Designing a minibinder against YjbR

The target is the YjbR protein from Glycomyces, or possibly one domain of it.

Target sequence: MGEVAAIADRIRNLIRSHPSFSEETPVEGAWVAATSAWSVNEHMAVMAREDGGLMVLVAKVDHAGFGAESGAHPIPMSARGFGGWIHVDAHGLASDGALAKWVQRGIDFAQTLPRIDDF

Starting binder sequence: SKMRRKIRKNEKARRLVVKLLKAISMHLFGKEFPPEVRELLKELVEELGVESAEEAEEVFEALVDAQNMTDDIYRMLRKEIDKLRRELFGE

This is the structural model for those sequences.
């Protein structure tokens, strides 16, 4: 069983007071190996990985800077779009403060994105 | 574009786009899309009543604009749209 489910439970505890979060069932065969994923305003914002790490979507202007933080790895993104994914290793999420920081970054960015009916 | 307006005005099309984009997000580093992504794309095209290669291209551009894609995902989506366009219109 391992510790993978623990990160998702920690995230659920953090967001239980945020009614705009929507928990998503991972798509079968997803290479990200996510155990759980969450969307805000119809945009995927945070994905909990089986290895205890996290995928977080952030603004394009923050992608390089947040991605350079210890335990974080920016995902190479195309020039198109308005944001970018960051992979945060499990050890970078050990404290509840670190986890809350990364989750809040994903919430904050997703809340700025237009809903699908505004595209 | 005409396809963006159709998506905006059609609740079922909007739900399909949301499902499709979420599924794509879970394949950030994949080399091929799972059957579910192809099926959702076909269902979206059918729901929108795409009648030309130009309209298929508008659907592609709407998805690209709505999604934060890696270069690999962009190329995989381009391939699927081109394949669907050829199957439907020979173009």
């Amino acid at each position: 069983m391992g510790e993978v489910a623990a990160i998702a439970d920690r995230i659920r505890n953090l967001i239980r007071s945020h009614p705009s979060f929507s928990e998503e069932t991972p798509v079968e065969g997803a290479w990200v190996a996510a155990t759980s994923a969450w969307s805000v305003n119809e945009h995927m914002a945070v994905m909990a990985r089986e290895d205890g790490g996290l995928m977080v979507l952030v603004a394009k202007v923050d992608h390089a800077g947040f991605g350079a933080e210890s335990g974080a790895h920016p995902i190479p993104m195309s020039a198109r779009g308005f944001g970018g994914w960051i992979h945060v290793d499990a050890h970078g999420l050990a404290s509840d403060g670190a986890l809350a920081k990364w989750v809040q970054r994903g919430i904050d960015f997703a809340q700025t994105l237009p809903r699908i009916d505004d595209f | 574009s005409k396809m963006r307006r159709k998506i905006r005005k059609n609740e079922k099309a909007r739900r399909l786009v949301v499902k499709l984009l979420k599924a794509i997000s879970m394949h950030l580093f994949g080399k091929e899309f799972p059957p579910e992504v192809r099926e959702l794309l076909k269902e979206l095209v059918e729901e929108l009543g795409v009648e030309s290669a130009e309209e298929a291209e508008e659907v592609f551009e709407a998805l690209v604009d709505a999604q934060n894609m890696t270069d690999d995902i962009y190329r995989m989506l381009r391939k699927e749209i081109d394949k669907l366009r050829r199957e439907l219109f020979g173009e």

All structures and binding changes described here are computer predictions, not laboratory measurements.

Problem. Would the Ser25Asn variant be predicted to bind the target more weakly than the starting design, or more strongly?

Solution. Probably neither; the predictions are roughly equal. Position 25, in the binder's second helix, rests against the target's Met44 with either side chain. A modestly larger neutral residue seems tolerable, but the starting design remains the working design.

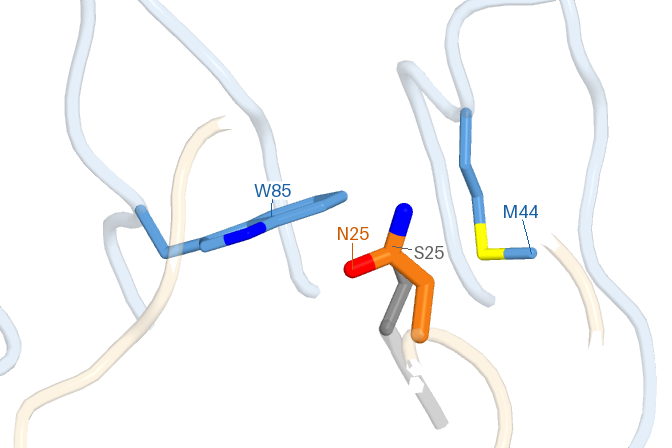
Ser25Asn near the target's Met44 and Trp85, with the old side chain gray, the new one orange and target residues blue. Here and below, any dashes link polar atoms that lie close in one sampled model; the description keeps to bonds found in a majority of the models.

Problem. True or false: Ala66Ile makes the design a weaker binder in the prediction.

Solution. False; predicted binding barely shifts. In the binder's fourth helix, isoleucine touches the target's Phe119 just as alanine does. The added bulk finds no new partner, and alanine stays.

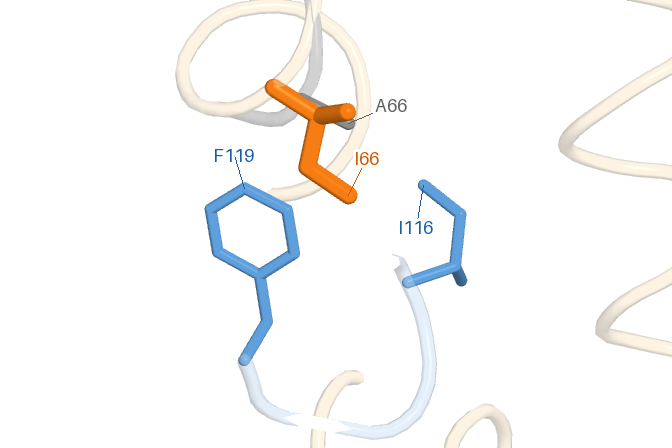
Ala66Ile with the target's Ile116 and Phe119.

Problem. Is the Met26Leu variant predicted to be a stronger binder?

Solution. No, it is expected to bind about as well. At the end of the binder's second helix, Met26 touches the target's Glu24, Pro26 and Met44. Leucine gives up Glu24 but keeps the nonpolar partners, which may matter more. Methionine stays.

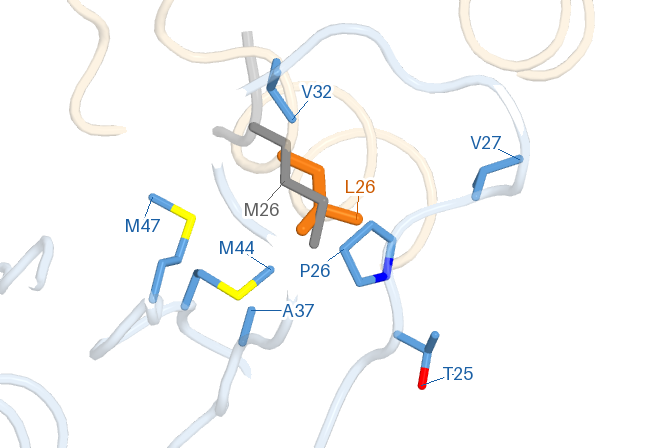
Met26Leu among the target's Pro26, Ala37, Met44 and Met47.

Problem. Would Leu28Ile weaken predicted binding or strengthen it?

Solution. Most likely neither. In the loop after the binder's second helix, both isomers lie against the target's Met47 and Trp85. These hydrophobic strand residues appear to accept either shape, and leucine is retained.

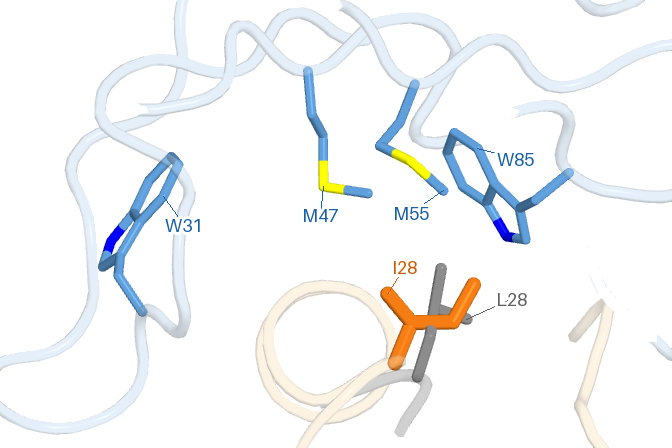
Leu28Ile beside the target's Met47 and Trp85.

Problem. True or false: Lys22Leu weakens computed binding.

Solution. False; the prediction hardly moves. Lys22, in the binder's second helix, touches the target's Met44 and forms a salt bridge with its Glu24. Leucine touches both but cannot pair charges, suggesting that the salt bridge is dispensable. The working design is unchanged.

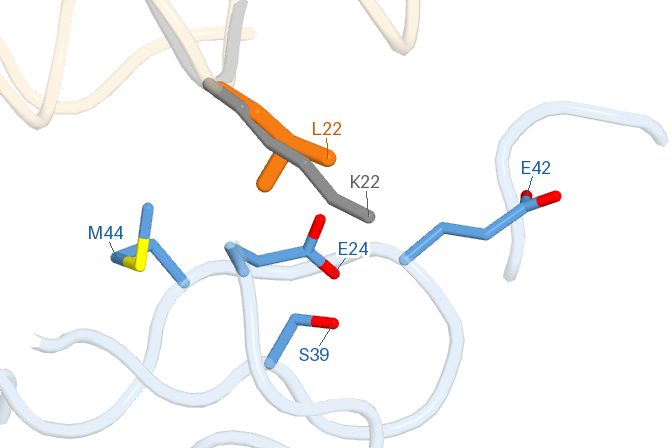
Lys22Leu with the target's Glu24 and Met44.

Problem. Is the Lys22Tyr variant expected to be a stronger binder?

Solution. No, it is predicted to be weaker. No reliable placement emerges, so we cannot say what replaces lysine's contacts with the target's Glu24 and Met44. Since leucine is tolerated, the bulky ring is a likelier culprit than the missing charge, though that is uncertain. Lysine stays.

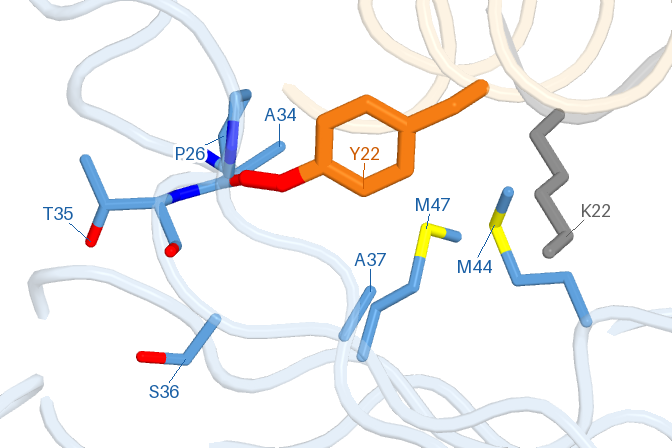
Lys22Tyr with the target's Pro26, Ala37 and Met44.

Problem. Would the Arg4Met variant be predicted to bind more weakly or more strongly?

Solution. Probably about equally. Arg4, in the binder's first helix, leans on the target's terminal Phe119, and methionine does likewise. A long carbon-rich side chain may be enough, charged or not. Arginine is kept.

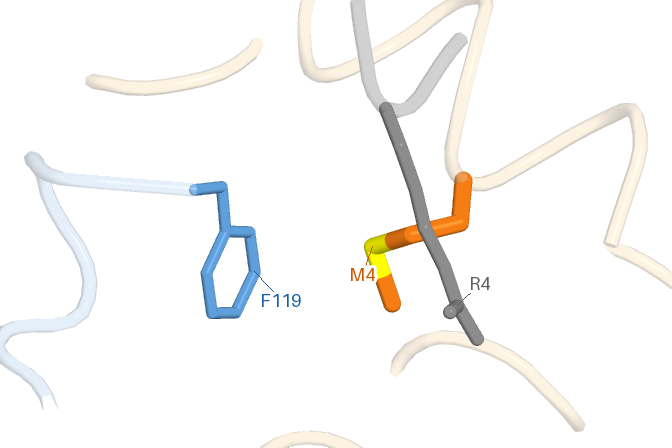
Arg4Met beside the target's Phe119.

Problem. True or false: Asn68Ser is expected to make the design a weaker binder.

Solution. False, predicted binding becomes stronger. From the loop after the binder's fourth helix, Asn68 hydrogen-bonds to the backbone of the target's Phe82 and Gly83 and presses against both, as well as Leu57. Serine keeps the hydrogen bonds while nestling against Gly83 alone, perhaps satisfying the backbone with less crowding. Ser68 enters the working design.

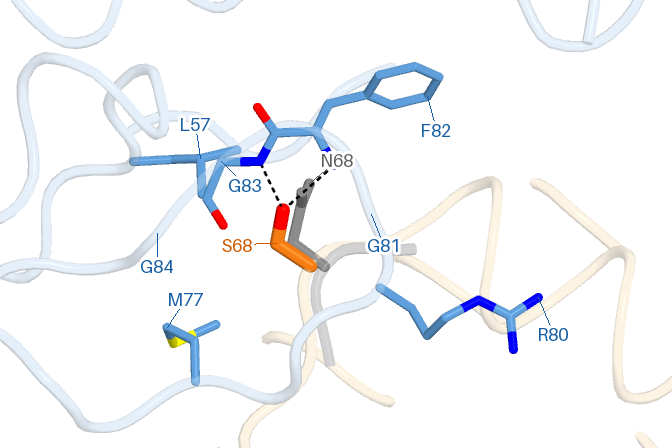
Asn68Ser near the target's Leu57, Phe82 and Gly83.

Problem. Is the Val64Thr variant predicted to be a stronger binder?

Solution. Yes, it is modelled as stronger. Val64, in the binder's fourth helix, touches the target's Arg80 and makes a backbone hydrogen bond with its Gly81. Threonine, similar in shape but bearing a hydroxyl, instead hydrogen-bonds to Arg80. The binder's Tyr74 also gains a hydrogen bond to Arg80, while its Glu61 loses a salt bridge there. The new polar contacts apparently outweigh the losses, and Thr64 is carried forward.

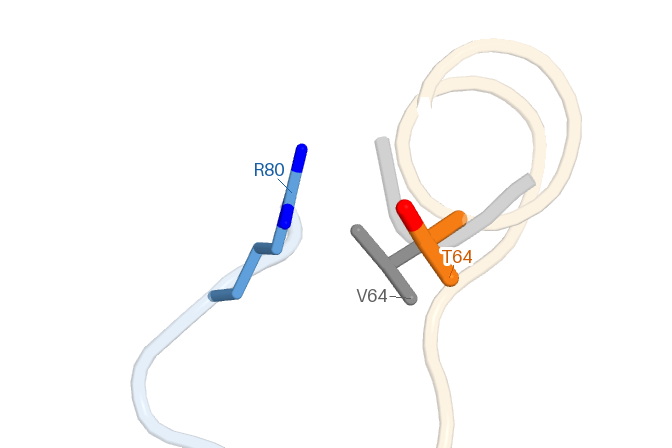
Val64Thr beside the target's Arg80.

Problem. Would Arg14Lys weaken modelled binding or strengthen it?

Solution. Strengthen it, most likely. In the working design's second helix, Arg14 forms a salt bridge with the target's Glu42 and touches its Asp117. Lysine pairs with Asp117 instead and lays its chain against the target's Ile116, while the binder's Arg8 adds contact with the target's Phe119. A firmer hold on the target's tail may explain the gain. Lys14 is adopted.

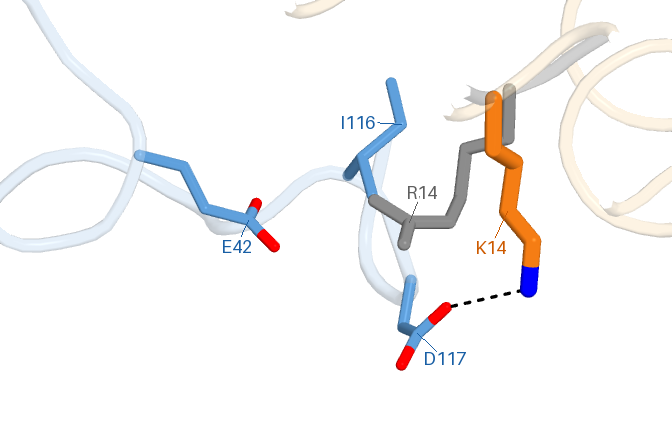
Arg14Lys with the target's Glu42, Ile116 and Asp117.

Problem. True or false: Leu28Trp weakens computed binding.

Solution. True, according to the prediction. The binder's Leu28 now rests on the target's Trp85. Tryptophan leaves that partner for Ala33, Met47 and Met55, and the binder's neighbouring Phe29 loses the target's Met55 and Ile75. A spot that accepts leucine or isoleucine seems unable to take so large a ring without disturbance. Leucine stays.

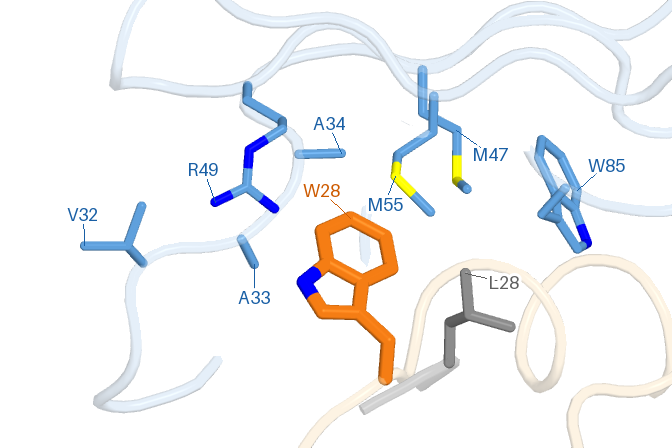
Leu28Trp among the target's Ala33, Met47, Met55 and Trp85.

Problem. Is the Ser25Glu variant expected to be a stronger binder?

Solution. No, it is predicted to be far weaker. Glutamate still touches the target's Met44, but the binder's Lys14 loses the target's Ile116 and Asp117, and its Val17 loses Ile116. A longer, charged side chain against a nonpolar surface may shift the whole helix. Serine is retained.

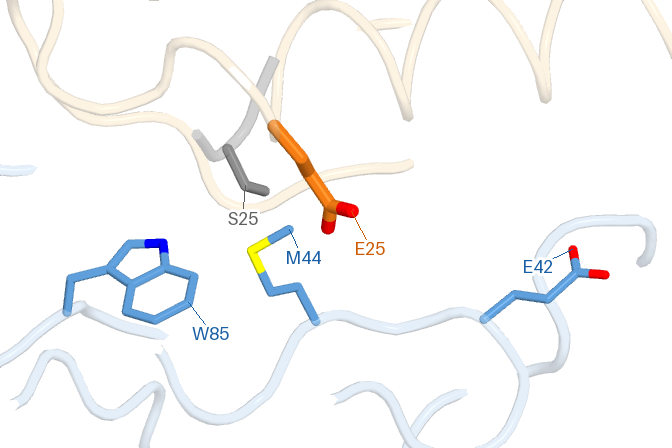
Ser25Glu with the target's Glu42, Met44 and Trp85.

Problem. Would the Ala62Leu variant be expected to bind more weakly or more strongly?

Solution. Probably neither. Both residues reach the target's Phe119 from the binder's fourth helix, and contacts elsewhere come and go without clear net effect. As at binder position 66, extra bulk beside this ring seems to earn nothing, so alanine stays.

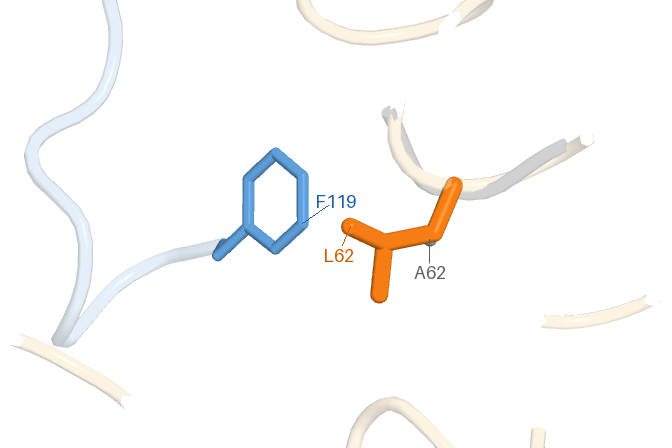
Ala62Leu beside the target's Phe119.

Problem. True or false: Met26Val is modelled as making the design a weaker binder.

Solution. True, and the predicted loss is large. The binder's Met26 now touches the target's Glu24, Trp31 and Met44 and makes backbone hydrogen bonds with its Val32 and Ala33. Valine keeps only Trp31, and the binder's Lys14 and Val17 lose their contacts with the target's tail. Unlike leucine, valine is probably too short to reach Met44, and branching next to the backbone suits a helix poorly. Methionine remains.

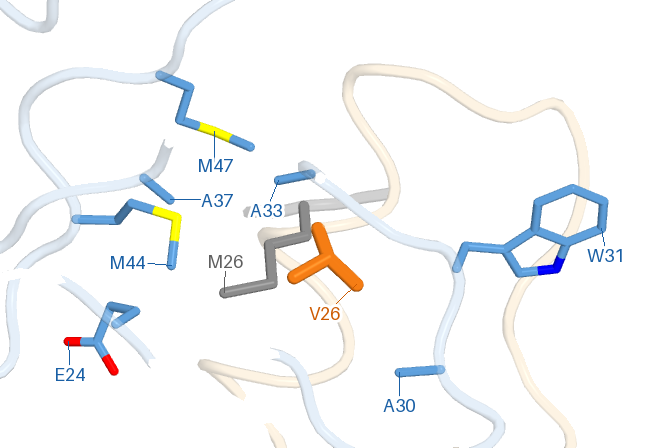
Met26Val with the target's Glu24, Trp31 and Met44.

Problem. Is the Arg8Ser variant predicted to be a stronger binder?

Solution. No, it is computed to be much weaker. From the binder's first helix, Arg8 lies against the target's Phe119 and hydrogen-bonds to its backbone. Serine scarcely reaches that residue, and the binder's Lys14 and Val17 lose their usual tail contacts too. Arginine's length and charge plausibly anchor the target's acidic end, and it stays.

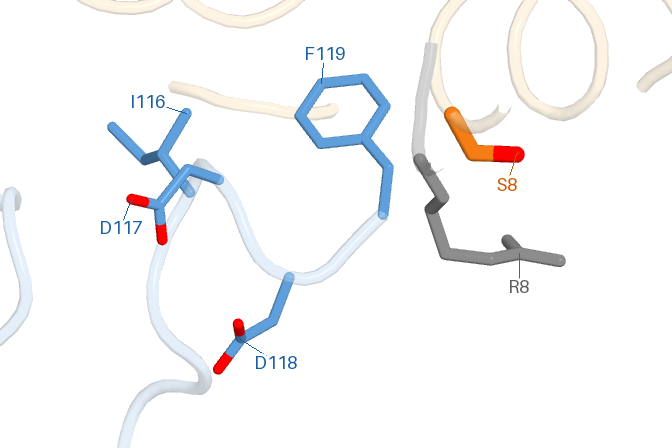
Arg8Ser near the target's Ile116, Asp117 and Phe119.

Problem. Would Met26Phe weaken predicted binding or strengthen it?

Solution. Most likely strengthen it. Phenylalanine keeps the target's Met44 and trades contact with the Glu24 and Trp31 side chains for Pro26, Ala34, Ala37 and Met47. Its backbone hydrogen bonds go to the target's Trp31 and Val32, both of which the binder's Leu28 now touches. The ring appears to fill a hydrophobic pocket that methionine and leucine occupy only partly and valine barely enters. Phe26 joins the working design.

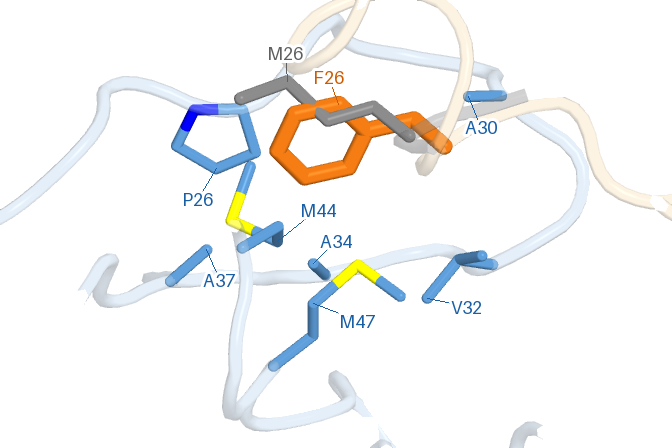
Met26Phe among the target's Pro26, Ala34, Ala37, Met44 and Met47.

Problem. True or false: Arg4Gln weakens modelled binding.

Solution. True, predicted binding falls. Where the binder's Arg4 touches the target's Phe119, glutamine makes no lasting contact, and the binder's Lys14 loses its salt bridge to the target's Asp117. Since methionine was tolerated earlier, glutamine probably lacks enough nonpolar surface to hold the ring. Arginine is kept.

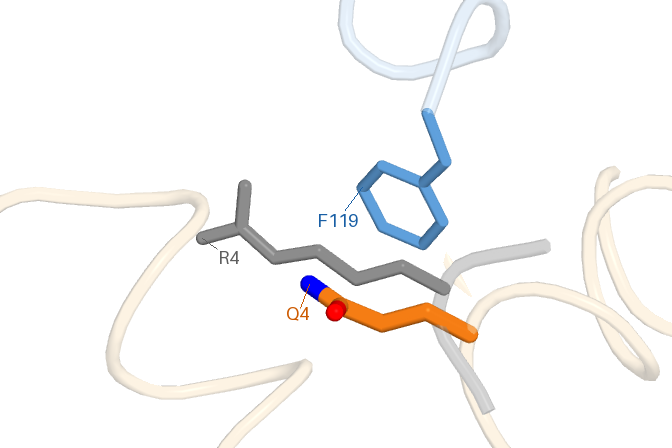
Arg4Gln beside the target's Phe119.

Problem. Is the Ser68Asp variant computed to be a stronger binder?

Solution. No, it is expected to be far weaker. Aspartate retains backbone hydrogen bonds with the target's Phe82 and Gly83 and adds contact with Gly81 and Phe82, so the local contacts do not explain the drop. Tucking a charge into a site that takes neutral serine or asparagine may be costly. The binder's Phe26 also loses its backbone bonds to the target's Trp31 and Val32. Serine stays.

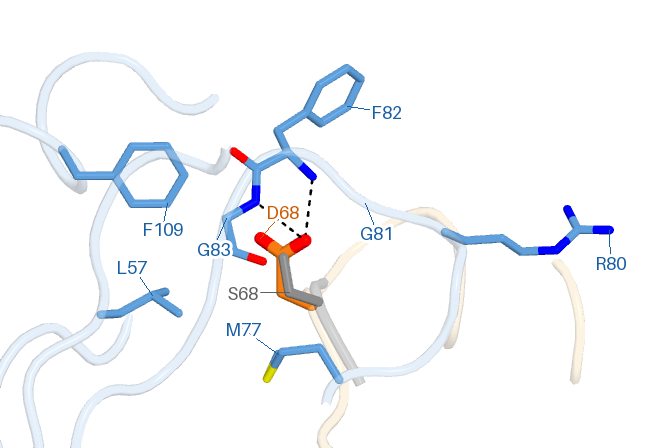
Ser68Asp near the target's Gly81, Phe82 and Gly83.

Problem. Would the Ser25Tyr variant be predicted to bind more weakly or more strongly?

Solution. Much more weakly, according to the prediction. Tyrosine keeps the target's Met44 and reaches its Trp85, but the binder's Lys14 and Val17 lose their tail contacts, as with glutamate. With asparagine tolerated and both longer residues harmful, limited room is a plausible common cause. Serine remains.

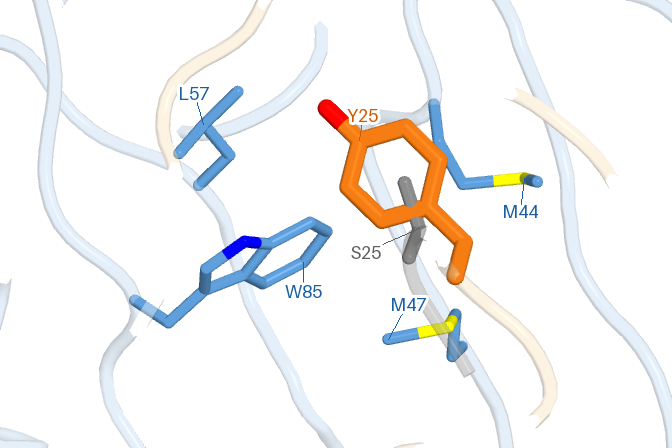
Ser25Tyr with the target's Met44, Met47 and Trp85.

The best design overall carries Arg14Lys, Met26Phe, Val64Thr and Asn68Ser. It is predicted to bind far better than the starting design, with a confidently modelled interface.

Final binder sequence: SKMRRKIRKNEKAKRLVVKLLKAISFHLFGKEFPPEVRELLKELVEELGVESAEEAEEVFEALTDAQSMTDDIYRMLRKEIDKLRRELFGE

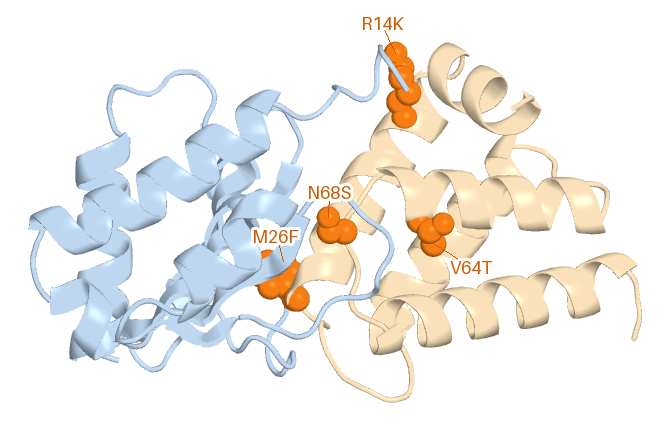
The final complex, with the target pale blue, the binder pale orange and the side chains that differ from the start as orange spheres.

What does this target want from a binder? At the hydrophobic patch around its Met44, Met47 and Trp85, the predictions favor phenylalanine at binder position 26, a medium aliphatic residue at 28, a small neutral one at 25, and lysine or leucine at 22. Along the target's loop from Arg80 to Gly83, they favor small hydroxyl side chains, threonine at binder position 64 and serine at 68. For the target's tail, Ile116 to Phe119, they favor lysine at binder position 14, arginine at 8, and arginine or methionine at 4, with Val17 resting against Ile116.

The predictions argue against large rings at binder positions 22, 25 and 28, acidic residues at 25 and 68, and shorter side chains like valine at 26, serine at 8 or glutamine at 4. Added bulk at 62 or 66 brings no computed benefit. Several of the largest predicted losses coincide with disrupted contacts at the target's tail, so a new local contact is worth judging by what happens across the rest of the interface.